Engineer: The target is a UEV domain-containing protein from Rhabditida.

Target sequence: MSSGHQVQQCLVRANAKYVDSAKKDVVGALTQFKDLAAGTDTFMFPDGKRRTAFRLKGTIPVYYKGACYNIPVTVFLWDTHPYYAPICYVNPTATMVIKESEHVNKEGKVFLPYLNEWRFPGYDLSGLLQISLQFKAEIAPGGLETQI

Starting binder: DPPDMSALGEMSLDELRRFIRRQEREYREEARTGGFKSASDRREMAQFIRDARAFYRRRKRAAQ

Co-folded model of the target and the binder:
């Protein structure tokens, strides 16, 4: 599990501008979602530039029609987090492929009101991840399906 | 010089101005109601607003 010190090191590596606020938000999310891990990856942001970005990566448990699906996700943070919305993806696996829907495109990018209406203070990573659990399979059935 | 501010560069100048105005209103409301939970939270929000305003001014000059 990622420590607060490790989270801070990754935020600094990703050139986070508001490290204290971002760290509090990230640590709060990791406390609730134990199957996510903090790290950095090279990411092409919507401005067309590739940067080292902070990300949470792993699985979240999504319940749909009485079944639990461990949905692989990656949440990328802008260097201005938490003052600008993160970018969330569902990730395909060997046994699951992306199914395009209203809330997930072919690339796996997630579209939710929580992201579109992002406001800080108020909205945070824990809230984003909890909203995803409460949407009746808005991510699971539309984002991933078992490959046969 | 303040850095690019990544996400804020995606907004038009008008959008960025409105975004900054909204953040300033949020800051004033939190200060008025005692909503900040710590001095660090207050300092970082104030710093974000300063950074955003500096970025706006730099973009405005470059557009002239």
């Amino acid at each position: 599990m990622s420590s607060g010190h490790q989270v801070q090191q990754c935020l600094v590596r990703a050139n986070a501008k508001y490290v204290d606020s971002a760290k509090k938000d990230v640590v709060g999310a990791l406390t609730q979602f134990k199957d996510l891990a903090a790290g950095t990856d090279t990411f092409m942001f919507p401005d067309g530039k590739r940067r080292t970005a902070f990300r949470l990566k792993g699985t979240i448990p999504v319940y749909y029609k009485g079944a639990c699906y461990n949905i692989p996700v990656t949440v990328f943070l802008w260097d201005t987090h938490p003052y600008y919305a993160p970018i969330c993806y569902v990730n395909p696996t060997a046994t699951m492929v992306i199914k395009e829907s209203e809330h997930v495109n072919k690339e796996g990018k997630v579209f939710l009101p929580y992201l579109n209406e992002w406001r800080f203070p108020g909205y945070d990573l824990s809230g984003l991840l909890q909203i995803s659990l409460q949407f009746k399979a808005e991510i699971a059935p539309g984002g991933l399906e078992t490959q046969i | 010089d303040p850095p690019d501010m990544s996400a804020l560069g995606e907004m038009s100048l008008d959008e960025l101005r409105r975004f900054i105005r909204r953040q300033e209103r949020e800051y004033r409301e939190e200060a008025r109601t005692g909503g900040f939970k710590s001095a660090s939270d207050r300092r970082e929000m104030a710093q974000f607003i300063r950074d955003a305003r500096a970025f706006y001014r730099r973009r405005k000059r470059a557009a002239q």

Analyst: Every structure and binding outcome here comes from computation rather than experiment.

Engineer: The first round makes the binder swaps P3V, A7I and E30A. Pro3 rests on target Lys17, Ala7 on target Trp78 and Tyr84, and Glu30 on target Pro121. What happens?

Analyst: The trio is predicted to strengthen binding greatly and is carried forward. Ile7 and Ala30 keep the same partners, Val3 has no steady one, and binder Phe19 gains contact with target Tyr84. Isoleucine may cover the aromatic rings better than alanine, but no swap can be credited alone.

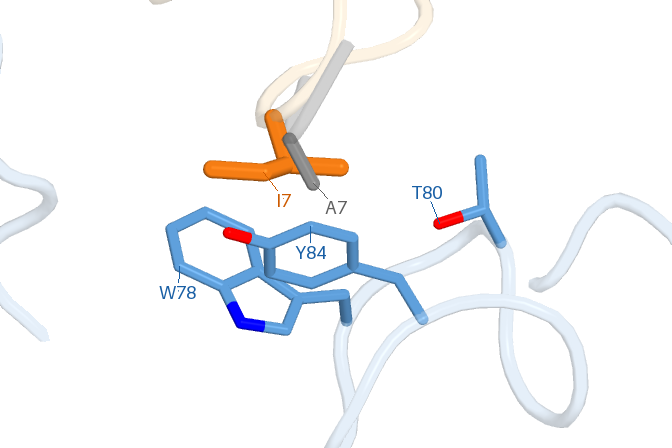
A7I beside target Trp78, Thr80 and Tyr84, with the old side chain gray, the new one orange and target residues blue. Dashes in these pictures mark polar contacts in a single prediction; the text counts only contacts that most of the models share.

Engineer: What about E44L, Q47N and F48V in helix 3? Glu44 hydrogen-bonds to target Ser21, Gln47 grazes target Tyr18, and Phe48 lies against target Tyr18, Thr80 and Tyr83.

Analyst: That ranks far worse than the best design so far, with no reliable placement on the target. Losing hydrogen bonds and aromatic bulk together is a plausible cause.

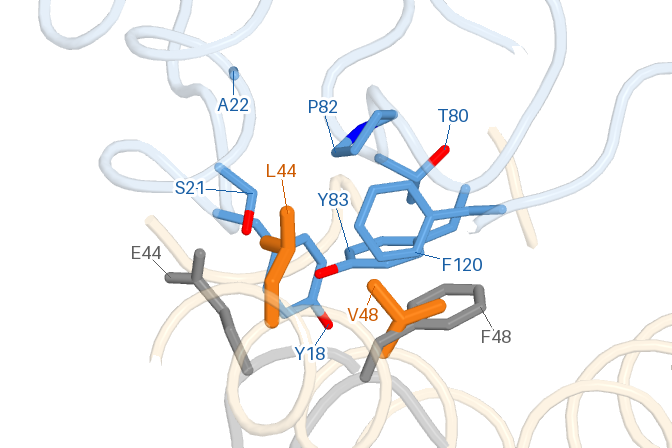
E44L and F48V overlaid on the earlier pose, near target Tyr18, Ser21 and Tyr83.

Engineer: And I7K, where helix 1 meets target Trp78 and Tyr84?

Analyst: It is expected to reduce affinity sharply. Lys7 still reaches both rings, so this patch probably prefers a branched hydrocarbon to a flexible, charged chain.

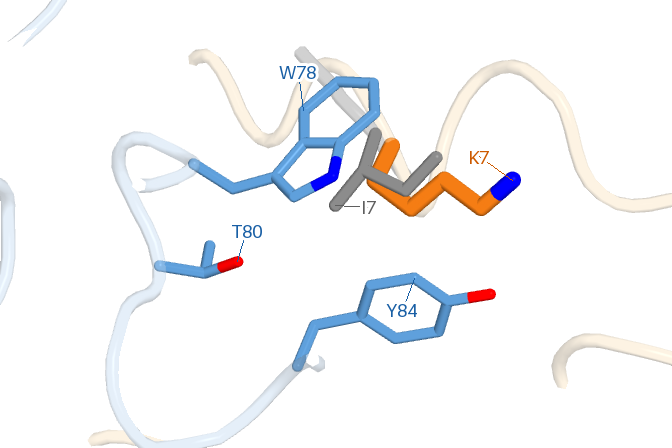
I7K with target Trp78, Thr80 and Tyr84.

Engineer: Suppose I7F, E26K and E44Q come together. Ile7 sits on those rings, Glu26 against target Arg119, and Glu44 on target Tyr18 and Ser21.

Analyst: The variant is expected to be a much weaker binder, and its position is uncertain. Phe7 might crowd the rings and Lys26 might repel the arginine, though this round cannot separate the effects.

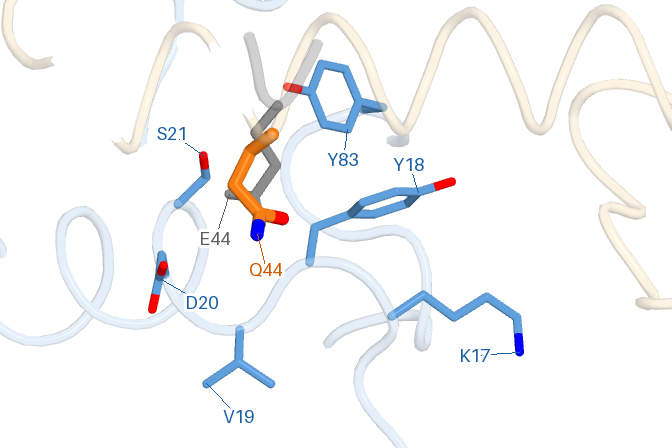
E44Q near target Tyr18, Asp20 and Ser21.

Engineer: How do I7V, F36Y and M45R fare? Besides Ile7, they replace loop residue Phe36, on target Phe120 and Pro121, and Met45, on target Tyr83 and Phe120.

Analyst: They are predicted to impair binding severely, leaving no dependable pose. All three alter hydrophobic contacts, and placing a charge at binder position 45 may be costly.

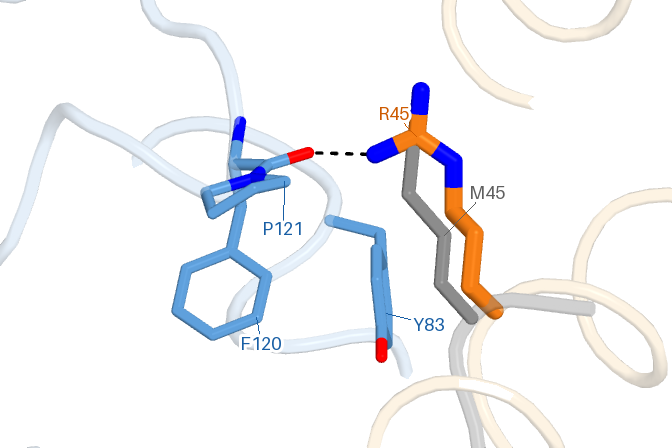
M45R beside target Tyr83, Phe120 and Pro121.

Engineer: Binder Glu44 bonds to the backbone and side chain of target Ser21, but lies near the like charge of target Asp20. What does E44K do?

Analyst: It ranks far worse. Lys44 only brushes target Asp20, Ser21 and Tyr83, while binder Ser38 and Ser40 lose their hydrogen bonds to target Lys24. Lysine's side chain cannot accept hydrogen bonds, which likely outweighs any attraction to the aspartate.

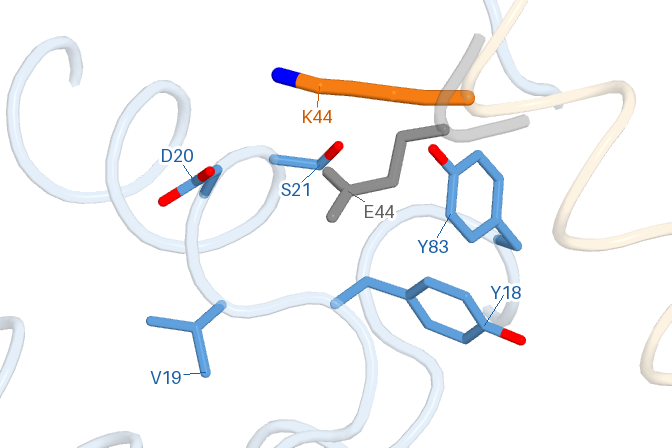
E44K with target Tyr18, Asp20, Ser21 and Tyr83.

Engineer: And E44Q alone, at that same contact with target Ser21?

Analyst: It is predicted to weaken binding. Gln44 keeps both serine bonds and touches target Tyr18, but binder Ser40 lets go of target Lys24. Glutamate's charge may help in ways a neutral amide cannot.

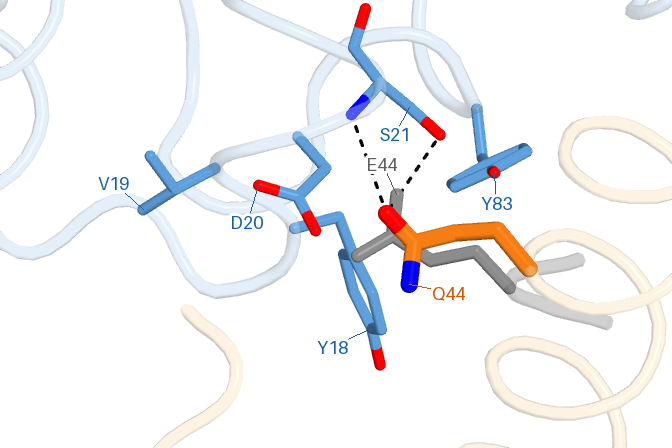
E44Q with target Tyr18, Asp20, Ser21 and Tyr83.

Engineer: Next come F36W, D41L and E44D. Phe36 and Asp41 both touch target Phe120, Asp41 forms a salt bridge with target Lys24, and Glu44 holds target Ser21.

Analyst: Together they are expected to reduce affinity greatly, and no trustworthy arrangement emerges. Leucine cannot form the salt bridge, aspartate may fall short of the serine, and tryptophan may be too large.

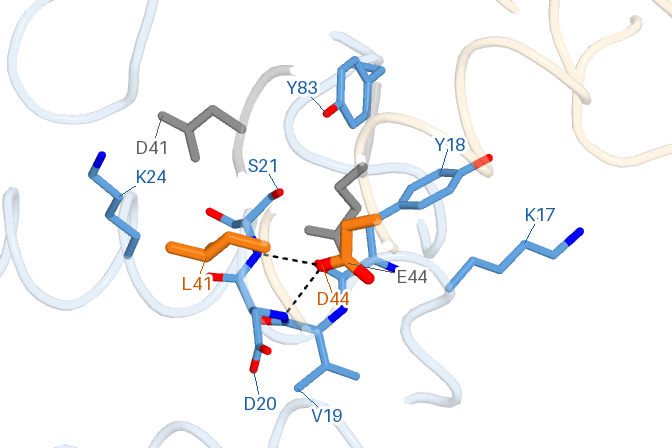
E44D and D41L near target Asp20, Ser21 and Lys24.

Engineer: What about M45Q? Met45 nestles against target Tyr83 and Phe120, and its backbone hydrogen-bonds to that tyrosine.

Analyst: This single swap ranks far worse, with no convincing bound position. Glutamine is similar in length but polar, suggesting that these rings need a nonpolar partner.

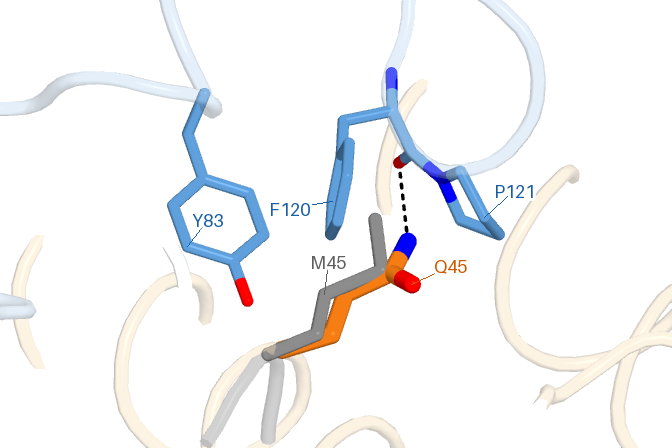
M45Q beside target Tyr83, Phe120 and Pro121.

Engineer: E10D shortens a helix 1 residue that hydrogen-bonds to the backbone of target Asp47, close to its negative charge. How does it do?

Analyst: It is predicted to impair binding. Asp10 stays near the like charge but loses the hydrogen bond, probably for lack of reach.

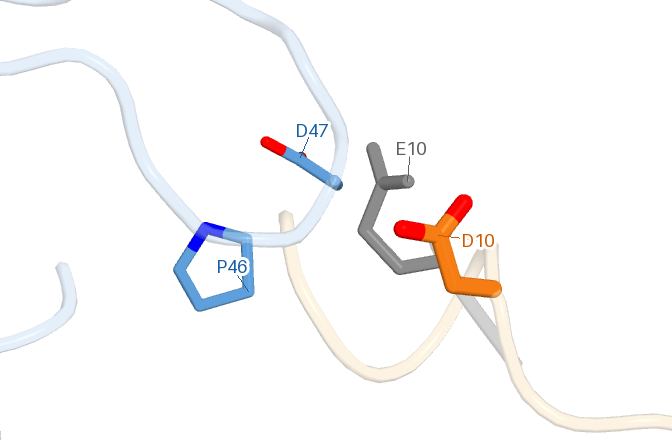
E10D with target Pro46 and Asp47.

Engineer: Consider S40T, D41T and F48V. Ser40 and Asp41 engage target Lys24, while Phe48 covers target Tyr18, Thr80 and Tyr83.

Analyst: This is expected to be a far weaker binder. The pose shifts, neither threonine finds a steady partner, and Val48 keeps only the tyrosines. Losing the lysine contacts and the phenyl ring could both contribute.

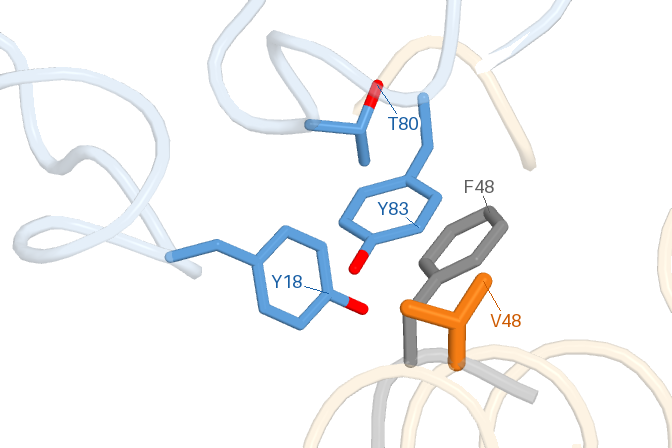
F48V among target Tyr18, Thr80 and Tyr83.

Engineer: What about E26N in helix 2, where Glu26 leans on target Arg119?

Analyst: It is predicted to improve binding and joins the best design so far. Asn26 leans on the same arginine, so the contacts do not explain the gain.

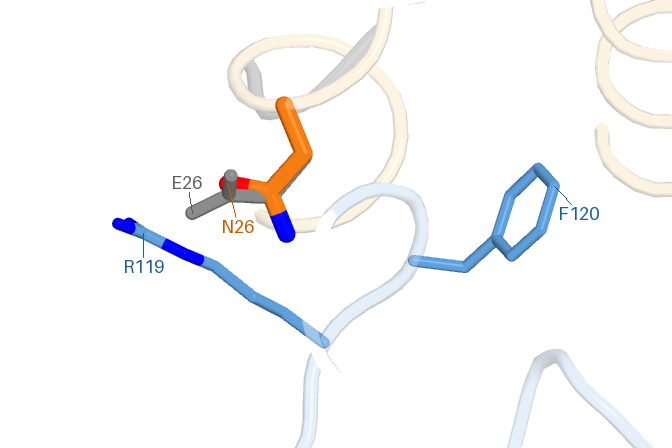
E26N beside target Arg119 and Phe120.

Engineer: And D4E? Asp4, in the opening loop, only skims target Lys17, Arg51 and Asp79.

Analyst: It ranks about the same and is not kept. Glu4 skims target Lys17 and Asp79, and an extra methylene probably matters little at so loose a contact.

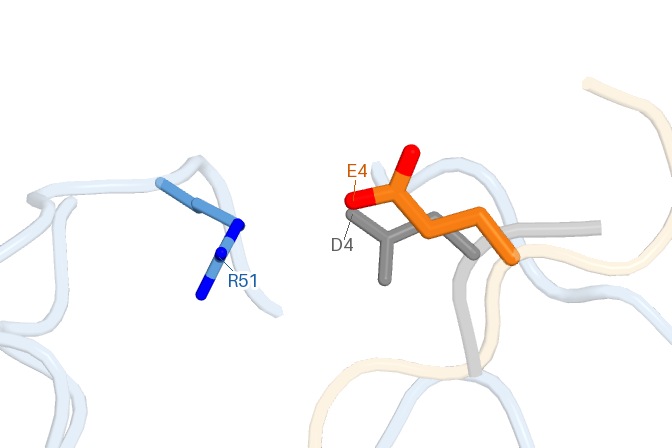
D4E near target Arg51.

Engineer: K37Y changes a loop residue that just brushes target Asp124. What follows?

Analyst: The swap is predicted to weaken binding greatly, and the binder cannot be placed reliably. Lost charge attraction may contribute, but such a faint contact hardly explains the size of the drop.

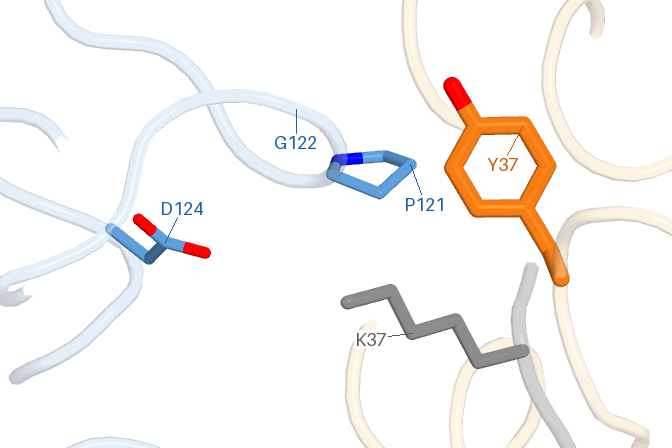
K37Y overlaid on the earlier pose, near target Pro121, Gly122 and Asp124.

Engineer: How about V3Q, A30F and D51Y? Val3 now touches target Lys17, Ala30 meets target Pro121, and Asp51 hydrogen-bonds to target Tyr18.

Analyst: The set ranks far worse. Phe30 spreads over target Arg119, Phe120 and Pro121, but Gln3 has no stable partner, and Tyr51 trades the hydrogen bond for contact with target Lys17. Binder Ser38 and Ser40 also release target Lys24. The added packing apparently cannot repay those losses.

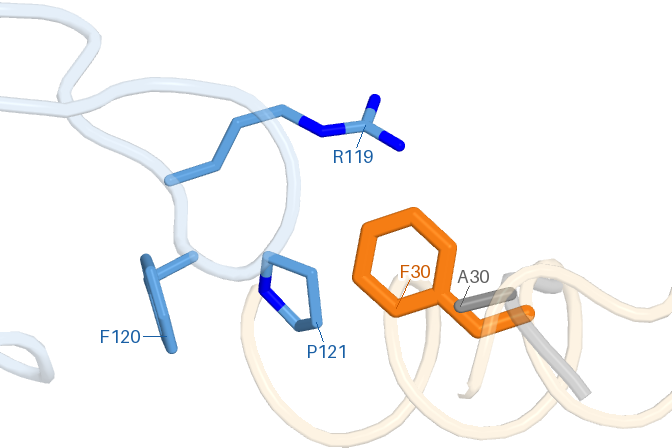
A30F with target Arg119, Phe120 and Pro121.

Engineer: Take D4K, Q23H and A30S. Asp4 lies loosely by target Lys17, Arg51 and Asp79, Gln23 grazes target Tyr83, and Ala30 rests on target Pro121.

Analyst: They are expected to reduce affinity, even though His23 gains a hydrogen bond to the backbone of target Tyr83. Lys4 stays peripheral and Ser30 keeps the proline contact. A positive charge near target Lys17, or a hydroxyl against the proline, might be responsible.

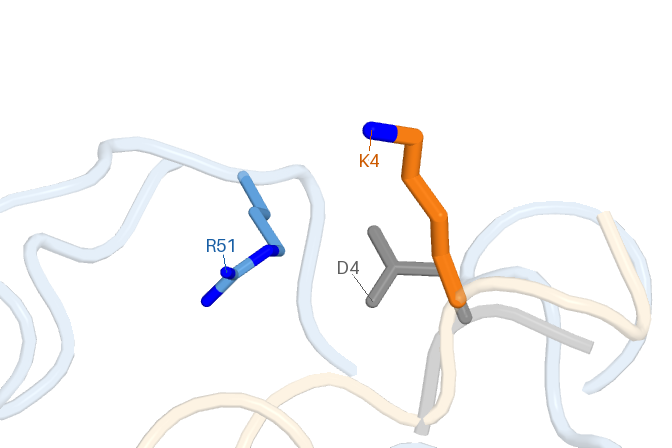
D4K near target Arg51.

Engineer: What does M5Q do? Met5 reaches from the opening loop to target Tyr18 and Thr80.

Analyst: It is predicted to impair binding greatly. Gln5 merely grazes target Arg51 and Asp79, and binder Ser6 loses its hold on target Trp78 and Asp79. Methionine's nonpolar chain likely anchors this stretch.

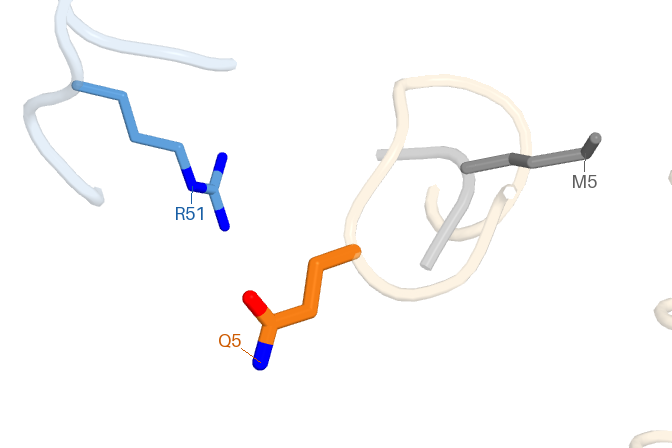
M5Q near target Arg51, with the old binder overlaid on the new pose.

Engineer: And N26F, E44L and D51V? Asn26 touches target Arg119, while Glu44 and Asp51 hydrogen-bond to target Ser21 and Tyr18, respectively.

Analyst: That combination ranks far worse and has no settled pose. None of the new side chains can make those hydrogen bonds, which may be the reason.

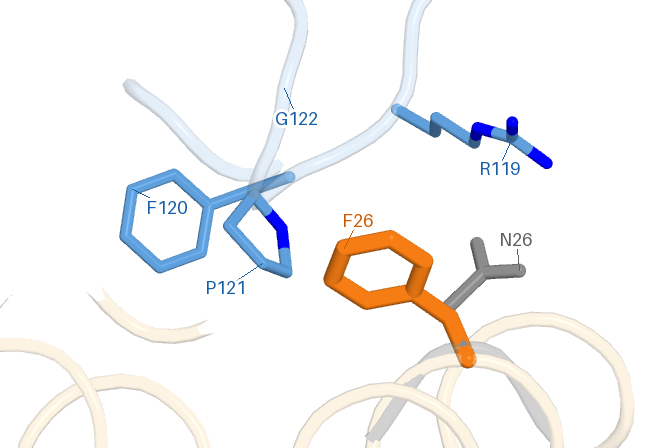
N26F overlaid on the earlier pose, near target Arg119, Phe120 and Pro121.

Engineer: What about E44F, replacing the glutamate that meets target Tyr18 and Ser21?

Analyst: It is expected to be a weaker binder. Phe44 lies against target Asp20 and Ser21 without hydrogen-bonding. Binder Lys37 gains a salt bridge to target Asp124, but binder Ser40 and Met45 lose their hydrogen bonds to target Lys24 and Tyr83. A ring seems a poor substitute at this polar site.

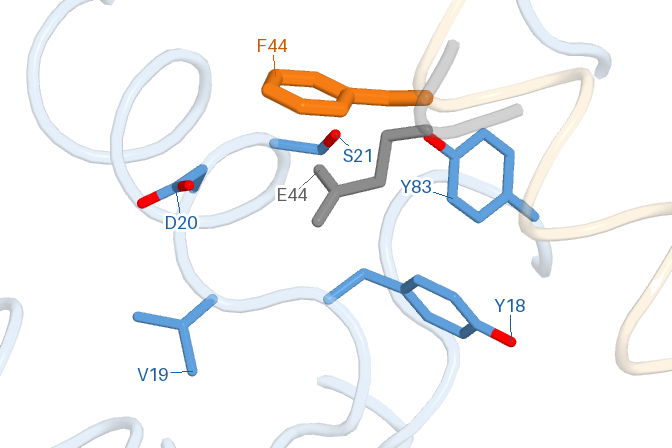
E44F with target Tyr18, Asp20, Ser21 and Tyr83.

Engineer: Which design is best overall?

Analyst: The one carrying P3V, A7I, E26N and E30A, which ranks far better than the start and has a confidently predicted interface.

Final binder: DPVDMSILGEMSLDELRRFIRRQERNYREAARTGGFKSASDRREMAQFIRDARAFYRRRKRAAQ

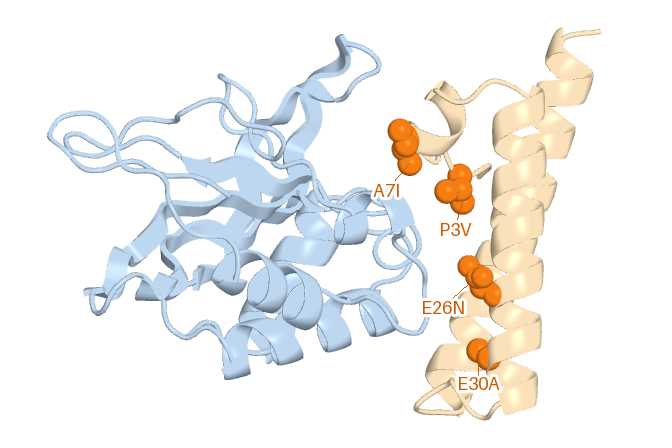
The final complex, with the target pale blue, the binder pale orange and side chains that differ from the start as orange spheres.

Engineer: So what does this target want from a binder?

Analyst: The predictions favor nonpolar side chains against its aromatic residues: Met5 on target Tyr18, Ile7 on target Trp78 and Tyr84, and Met45 on target Tyr83 and Phe120. A polar or charged replacement at each ranks far worse. Binder Phe36 and Phe48 extend that surface, though they change only alongside other swaps.

Among the polar contacts, the predictions favor Glu44 bonding to target Ser21, Glu10 long enough to reach the backbone of target Asp47, and Asn26 over glutamate beside target Arg119. Binder Ser38, Ser40 and Asp41 around target Lys24, and Asp51 on target Tyr18, also look worth keeping, on less direct evidence. The changes to avoid are making the nonpolar anchors polar, replacing binder Lys37 with tyrosine, and trading hydrogen-bonding side chains for hydrophobic bulk.